# Designing a minibinder for the HipA-like protein of Saprospira grandis

Target sequence: MRKATVLFKGEEAADIWQEKDGSFGFRYRDAWFADPLRPSIIFRMPKSQQEYRSEHLFAYFFSILPEGGFRKRLCRDLKIDEDDDFGLLLRLAVEDATGAITLKDVEDV

Starting binder: SSLVFFMFDIVRGAKSPEEALERLLENWDEILDVIEKEDDEEIREEMIRFAKRQMGLIIEQIENQ

Computed backbone of the complex, before any changes:
């Protein structure tokens, strides 16, 4: 299982992880979920539901990633498996990649 | 190859999506210069799509707050 903390504007808002079977999870932290003043940090994964599960990387996170020949060349230069979406996400977003949503505390269990 | 990290450096440490967008707009000519130096037309087109998509994600964050 690979896991990271999702930050919104520098604050811990959720966790994202990949299970050993390759499926994905996203869960708002309890404090963030319970506070009505805290936003749904991702439009298509609102706080109407605390936890989301998917066979594929959630669309928001996938859209951060490069695609096509650009992705292939980047992954070759970085020595990352171009078919490993989550591995690429963790590599790019751990370095504070987007300014609004970032990932930290990457764990590989 | 360097476009992804160049854009990430521009937005790094922004305190809000509004600030991140402002920084990207202020540096947009430099982003386009990096893209224009790419000789492969197909990769250059993919780099343009990537850059626009990152801005679109930030704009979506602003609009859904």
């Amino acid at each position: 299982m690979r896991k990271a903390t999702v930050l919104f504007k520098g604050e811990e808002a959720a966790d994202i992880w990949q299970e050993k079977d390759g499926s994905f999870g996203f869960r708002y932290r309890d404090a963030w979920f319970a506070d009505p003043l805290r936003p749904s940090i991702i439009f298509r994964m609102p706080k109407s539901q605390q936890e989301y599960r998917s066979e594929h990387l959630f669309a928001y996170f996938f859209s951060i990633l490069p695609e096509g020949g650009f992705r292939k060349r980047l992954c070759r230069d970085l020595k990352i498996d171009e078919d490993d979406d989550f591995g690429l996400l963790l590599r790019l977003a751990v370095e504070d990649a987007t300014g609004a949503i970032t990932l930290k505390d990457v764990e590989d269990v | 190859s360097s476009l992804v990290f160049f854009m990430f450096d521009i937005v790094r440490g922004a305190k809000s999506p509004e600030e991140a967008l402002e920084r990207l707009l202020e540096n947009w000519d430099e982003i386009l210069d990096v893209i224009e130096k790419e000789d492969d037309e197909e990769i250059r087109e993919e780099m343009i799509r990537f850059a626009k998509r990152q801005m679109g994600l930030i704009i979506e964050q602003i609009e859904n707050q």

All structures here are models, and every effect on binding is a prediction calculated from them, not a measurement.

## Round 1: F8->Y + Q61->R

What happens with a tyrosine in helix 1 and an arginine in helix 3? The calculation strongly disfavors the pair, so the starting binder stays as the reference, the best design so far.

Binder Y8 keeps the phenylalanine's contact with target L92 and adds A93. R61 hydrogen-bonds to the target's I41 backbone, where glutamine only grazed the surface. Elsewhere, binder I43 and R53 stop resting against target R73 and S63, respectively. Neither mutation can be blamed alone.

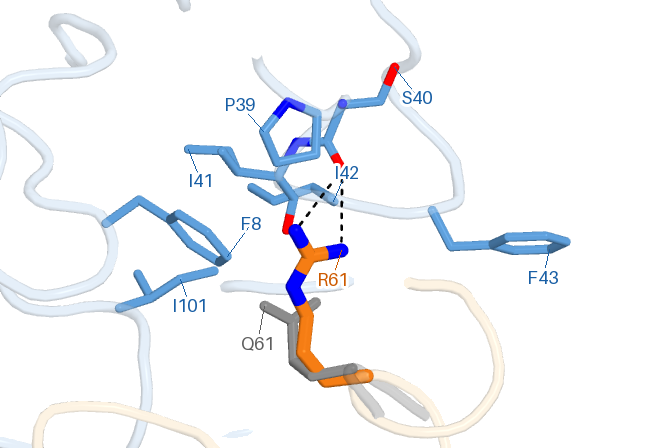
Q61->R near target F8, I41 and I101, with the old side chain gray, the new one orange and target residues blue. In every panel, a dashed line is a polar contact in that particular model; only those that persist from model to model count as bonds in the text.

## Round 2: E46->N + F50->I

How does helix 3 take two smaller side chains? They are strongly disfavored and dropped.

The variant cannot be placed reliably on the target. Binder E46 had hydrogen-bonded to the backbone of target G69 and F70, while F50 lay against L65, P66 and F70. Losing the carboxylate, the broad ring or both could explain the result.

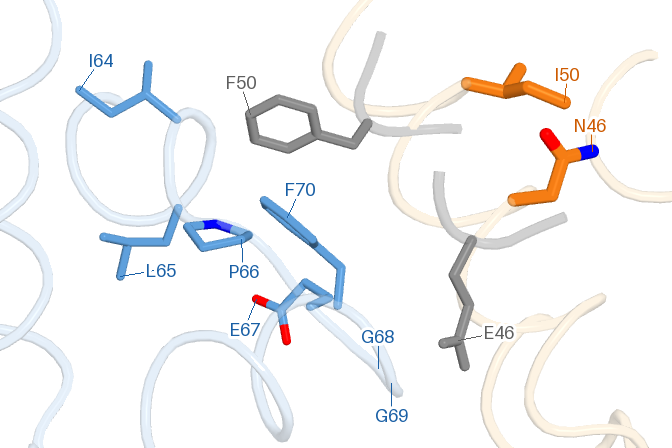
E46->N + F50->I beside target L65, P66, G69 and F70.

## Round 3: N64->R + Q65->H

What about changing the binder's last two residues? The calculation disfavors this, and the reference stands.

Binder R64 touches target F43 as asparagine did, but H65 loses the glutamine's hydrogen bond to target K9. Binder R12 gains a salt bridge to target E95, while V11 leaves target T98. The lost contacts may outweigh the gain.

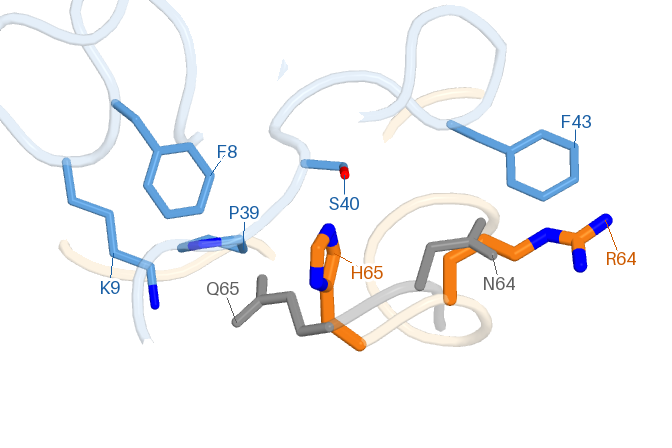
N64->R + Q65->H near target K9 and F43.

## Round 4: E38->K

What does reversing a loop charge do? It is strongly disfavored and is not kept.

Binder E38 formed a salt bridge with target R73, and with lysine the model finds no dependable binding arrangement. The likely cause is that an attraction becomes a repulsion between positive charges.

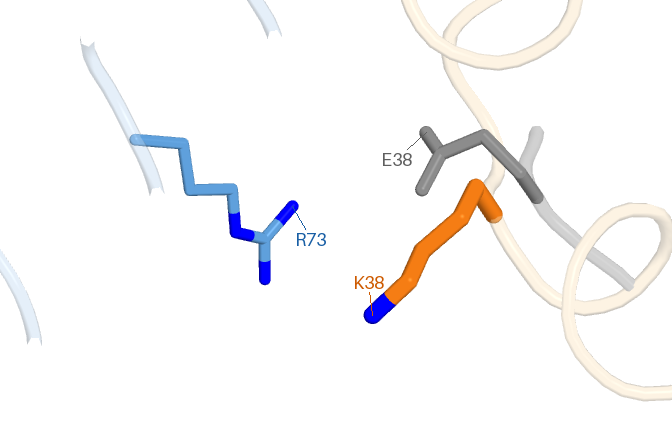
E38->K beside target R73.

## Round 5: V11->T

Does a hydroxyl in place of a methyl matter in helix 1? The calculation is essentially indifferent, so valine stays.

Binder V11 leaned on target T98, whereas the similarly shaped threonine hydrogen-bonds to the A97 backbone. Binder Q65 also loses its bond to target K9. The gains and losses appear to cancel.

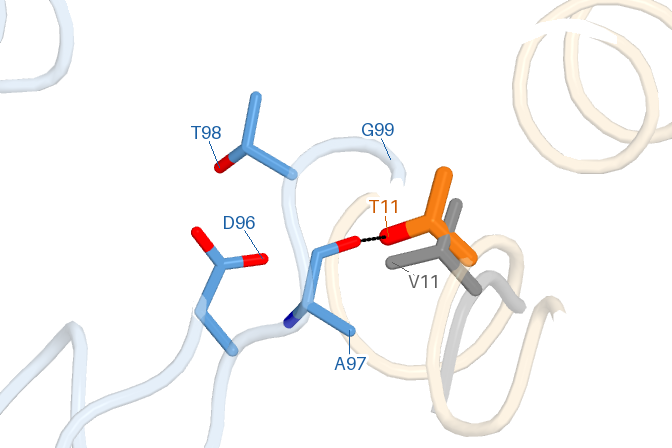
V11->T near target A97 and T98.

## Round 6: R12->Y

How does an aromatic ring fare in the loop after helix 1? The calculation strongly disfavors it, leaving the reference unchanged.

Binder R12 donated a hydrogen bond to the backbone of target E95, and the tyrosine variant has no trustworthy placement. A long, positive side chain probably suits this acidic stretch, which includes D96.

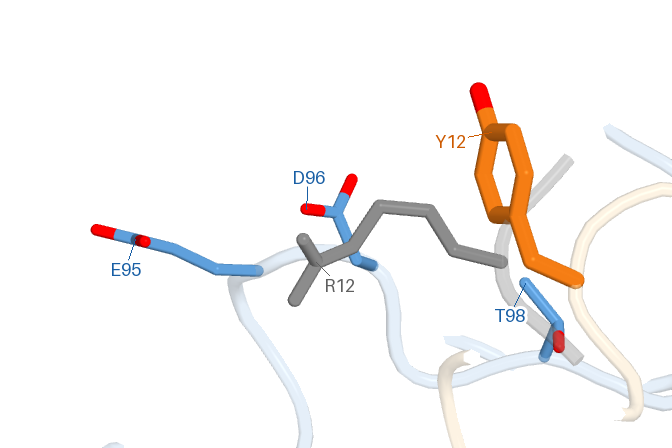
R12->Y near target E95, D96 and T98.

## Round 7: F5->N + R12->Q

What if both positions carry neutral amides? This pair is strongly disfavored and set aside.

Again, no convincing complex emerges. Binder F5 had covered target L78 and L92, a greasy surface ill suited to asparagine, and glutamine lacks the charge and reach of R12. Either loss might be enough.

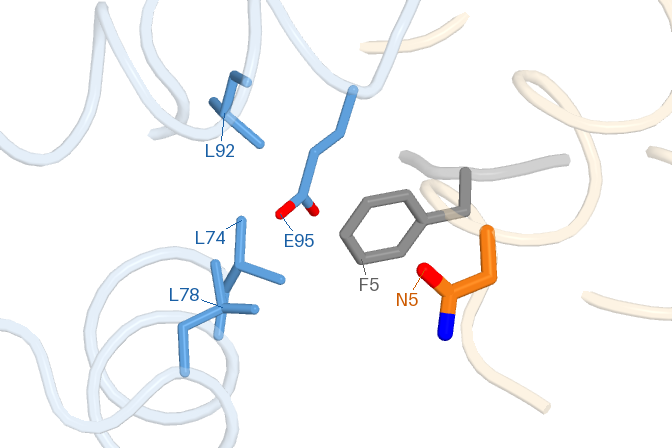
F5->N near target L74, L78, L92 and E95.

## Round 8: E26->G

What does a glycine in helix 2 change? It is neither favored nor disfavored, and E26 is retained.

Neither side chain at this binder position makes lasting contact with the target. Glycine tends to destabilize helices, but no cost shows here.

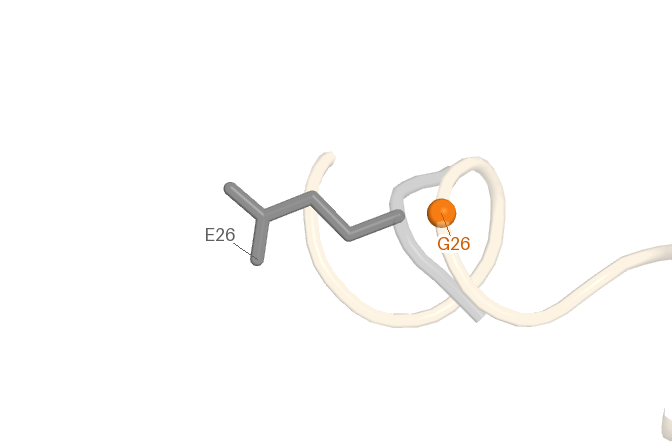
E26->G, with no target residue close enough to draw.

## Round 9: F50->W + Q61->E

How do a larger ring and an added acid fare in helix 3? The calculation favors them, and this variant becomes the reference.

Binder W50 keeps target P66 and F70, gives up L65, and hydrogen-bonds to the I64 backbone, which phenylalanine's ring cannot do. E61 only brushes target T98 and A100. Binder Q54 gains a bond to the target's S63 backbone, while contacts with target R73, I64 and K9 are lost by binder I43, L57 and Q65, respectively. Tryptophan's new bond is a plausible explanation, but the mutations are not tested separately.

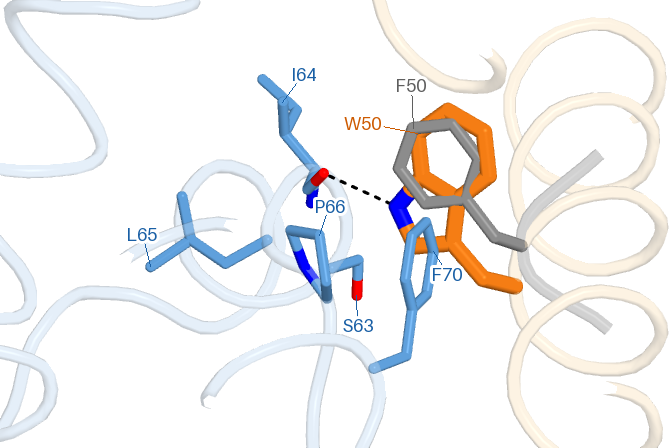
F50->W beside target I64, P66 and F70.

## Round 10: R53->S + L57->M

What follows from serine and methionine farther along helix 3? They are disfavored, so the round 9 design remains the reference.

Binder M57 touches target Y60 and S63 just as leucine did. S53, however, loses the arginine's contact with target S63. Its shorter reach is the more visible suspect, though methionine may contribute.

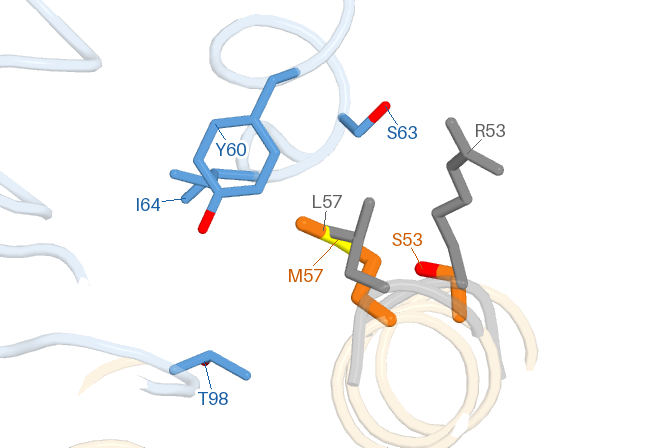
R53->S + L57->M near target Y60, S63 and I64.

## Round 11: V4->D + E61->S

How are an aspartate in helix 1 and a serine in helix 3 received? The calculation strongly disfavors them, and both are discarded.

The binder's placement becomes uncertain. Its V4 had nestled against target F70 and L92, where burying a charge should be costly. That seems a likelier cause than losing the faint contacts of binder E61.

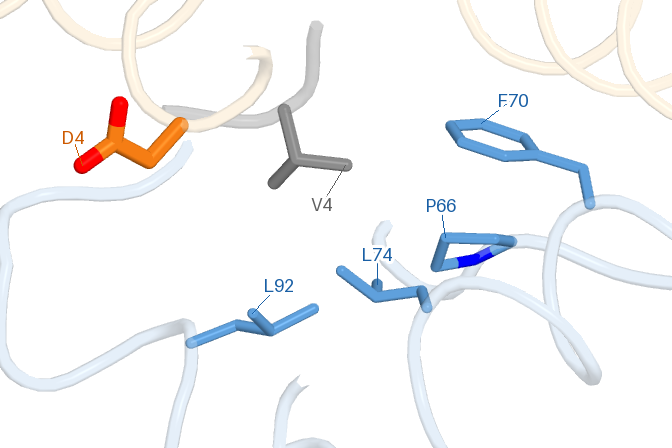
V4->D, laid onto the earlier design's pose, near target P66, F70, L74 and L92.

## Round 12: R53->Y

What does tyrosine do at position 53? It is strongly disfavored, and arginine stays.

Binder Y53 keeps the contact with target S63, hydrogen-bonds to it and reaches I64. Yet binder Q54 and L57 lose their hold on S63, and binder F8 leaves target A97, although F5 and E61 gain contacts. The rigid ring may displace its neighbors, so a local gain need not help the whole interface.

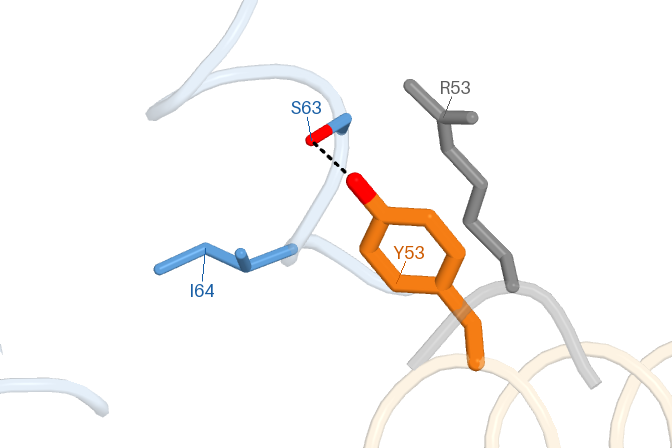
R53->Y beside target S63 and I64.

## Round 13: L3->Y

And what does tyrosine do near the start of helix 1? The calculation strongly disfavors it, and the reference holds.

Binder residue 3 rests against target F70 both before and after, so the contacts do not explain this result.

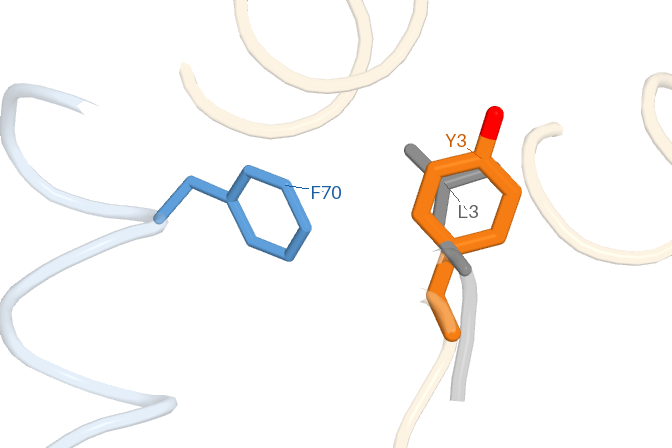
L3->Y beside target F70.

## Round 14: Q54->E

What comes of turning an amide into an acid in helix 3? This mutation is favored, and it joins W50 and E61 in the new reference.

Binder Q54 bonded to the target's S63 backbone. E54 instead lies against target T98 and hydrogen-bonds to it, despite the like charge of nearby D96. Helix 1 also adjusts: F5 gains target R91 and E95, and F8 gains E95, while L3, V4 and F8 lose F70, L92 and A97, respectively. The new contacts apparently outweigh these losses and any repulsion.

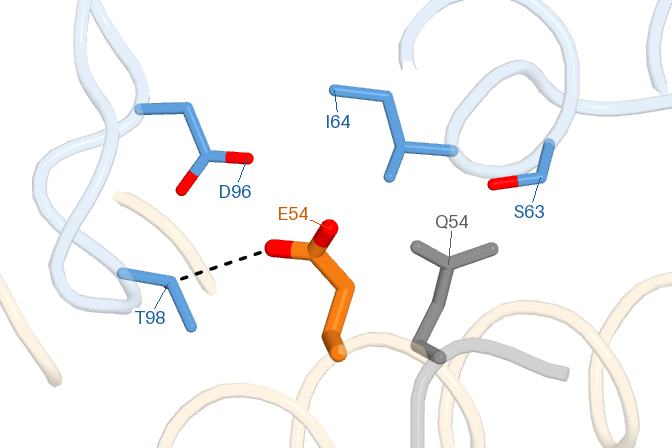
Q54->E among target S63, I64, D96 and T98.

## Round 15: V4->L + W50->V

What if one hydrophobic side chain grows while another shrinks? The combination is strongly disfavored and goes no further.

No reliable complex is predicted. Valine at binder position 50 can neither cover target P66 and F70 as tryptophan did nor replace its bond to I64, echoing the isoleucine of round 2. Leucine might also crowd the spot where binder V4 met target F70 and L74.

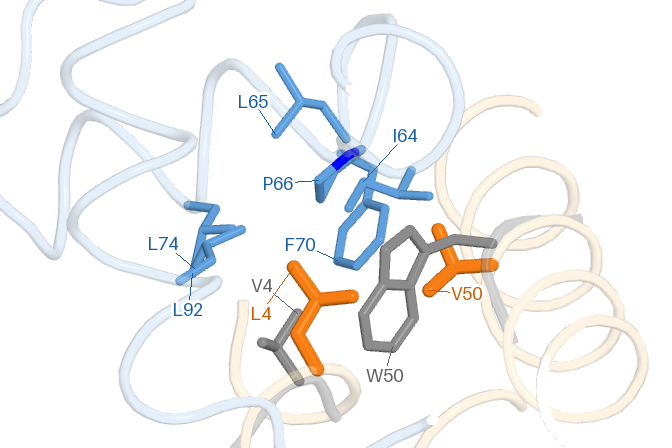
V4->L + W50->V, laid onto the earlier design's pose, near target I64, P66, F70 and L74.

## Round 16: F8->A

What is the effect of trimming the binder's F8 to a methyl group? The calculation strongly disfavors it, so the ring stays.

The ring spanned target L92, E95 and D96, whereas alanine hardly reaches E95. Binder F5, V11 and L57 also lose contacts, though L3 and R53 gain some. The ring probably fills space that helps seat helix 1.

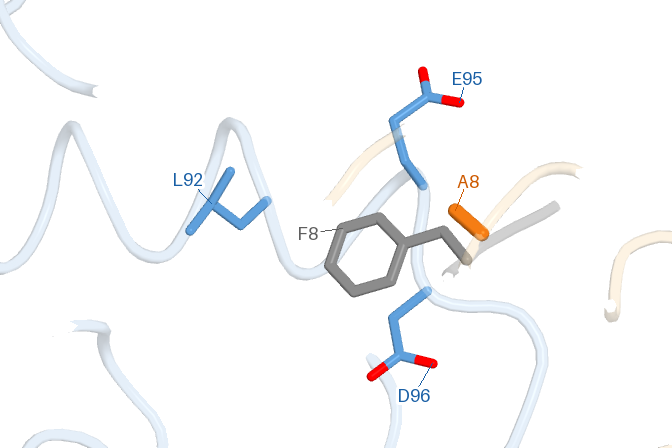
F8->A near target L92, E95 and D96.

## Round 17: E46->D + I58->V

Does shortening two helix 3 side chains by one carbon each matter? It is strongly disfavored, and the reference is unchanged.

Binder D46 preserves the bonds to the target's G69 and F70 backbone, but V58 loses the isoleucine's contact with T98. Binder F5 slips off target L78 and R91, and F8 off E95, despite gains at L3, V4 and R53. Either shortening may shift how the binder sits.

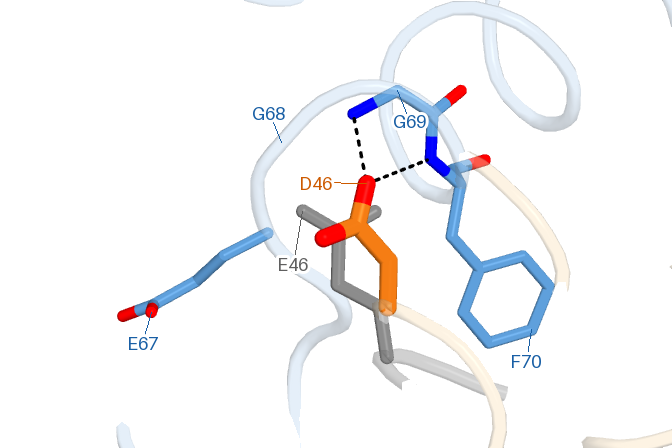
E46->D beside target G68, G69 and F70.

## Round 18: F8->A + E41->P

How does alanine at position 8 fare alongside a proline in helix 3? The calculation strongly disfavors the pair, and neither is adopted.

Binder A8 again gives up target L92 and D96 and only skims E95. Binder position 41 has no persistent target contact either way. Since F8->A alone is strongly disfavored, the proline's own effect is unclear.

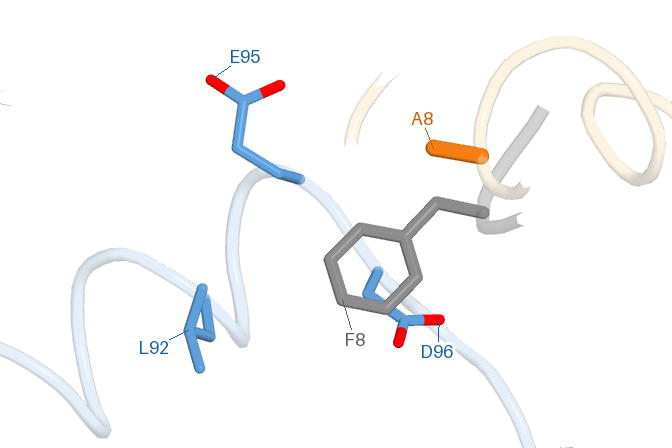
F8->A near target L92, E95 and D96.

## The resulting design

The best design is that of round 14, carrying F50->W + Q54->E + Q61->E. The calculation strongly favors it over the start, and its interface is modelled with confidence.

Final binder: SSLVFFMFDIVRGAKSPEEALERLLENWDEILDVIEKEDDEEIREEMIRWAKREMGLIIEEIENQ

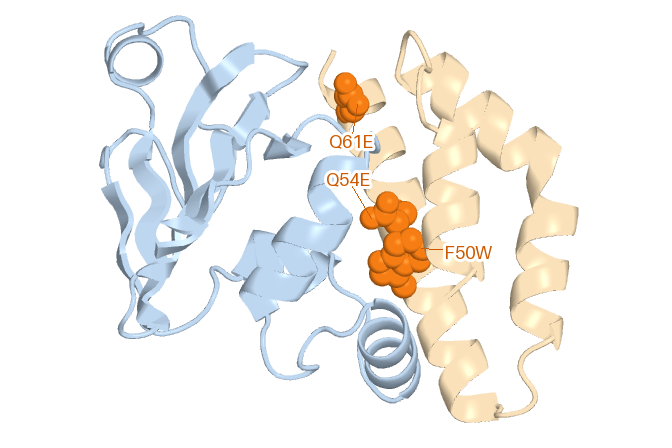
The final complex, with the target pale blue, the binder pale orange and side chains that differ from the start as orange spheres.

## What this target wants

The predictions favor hydrophobic cover for target F70, L74, L78 and L92, supplied by a compact V4 and aromatic F5 and F8 in the binder's helix 1. In helix 3, binder I43 and M47 also meet target F70, and W50 combines a broad ring with a bond to the target's I64 backbone.

Around this core, they favor binder E38 opposite target R73, R12 opposite E95, E46 at the G69 and F70 backbone, and R53 at S63. Binder E54, L57 and I58 gather on target T98, and E61 bonds to the A100 backbone.

On the binder, the predictions argue against a positive charge at 38, alanine at 8, and tyrosine at 3, 12 or 53. Less certainly, because these come only in pairs, they discourage polar residues at 4 and 5 and shorter side chains at 46, 50, 53 and 58.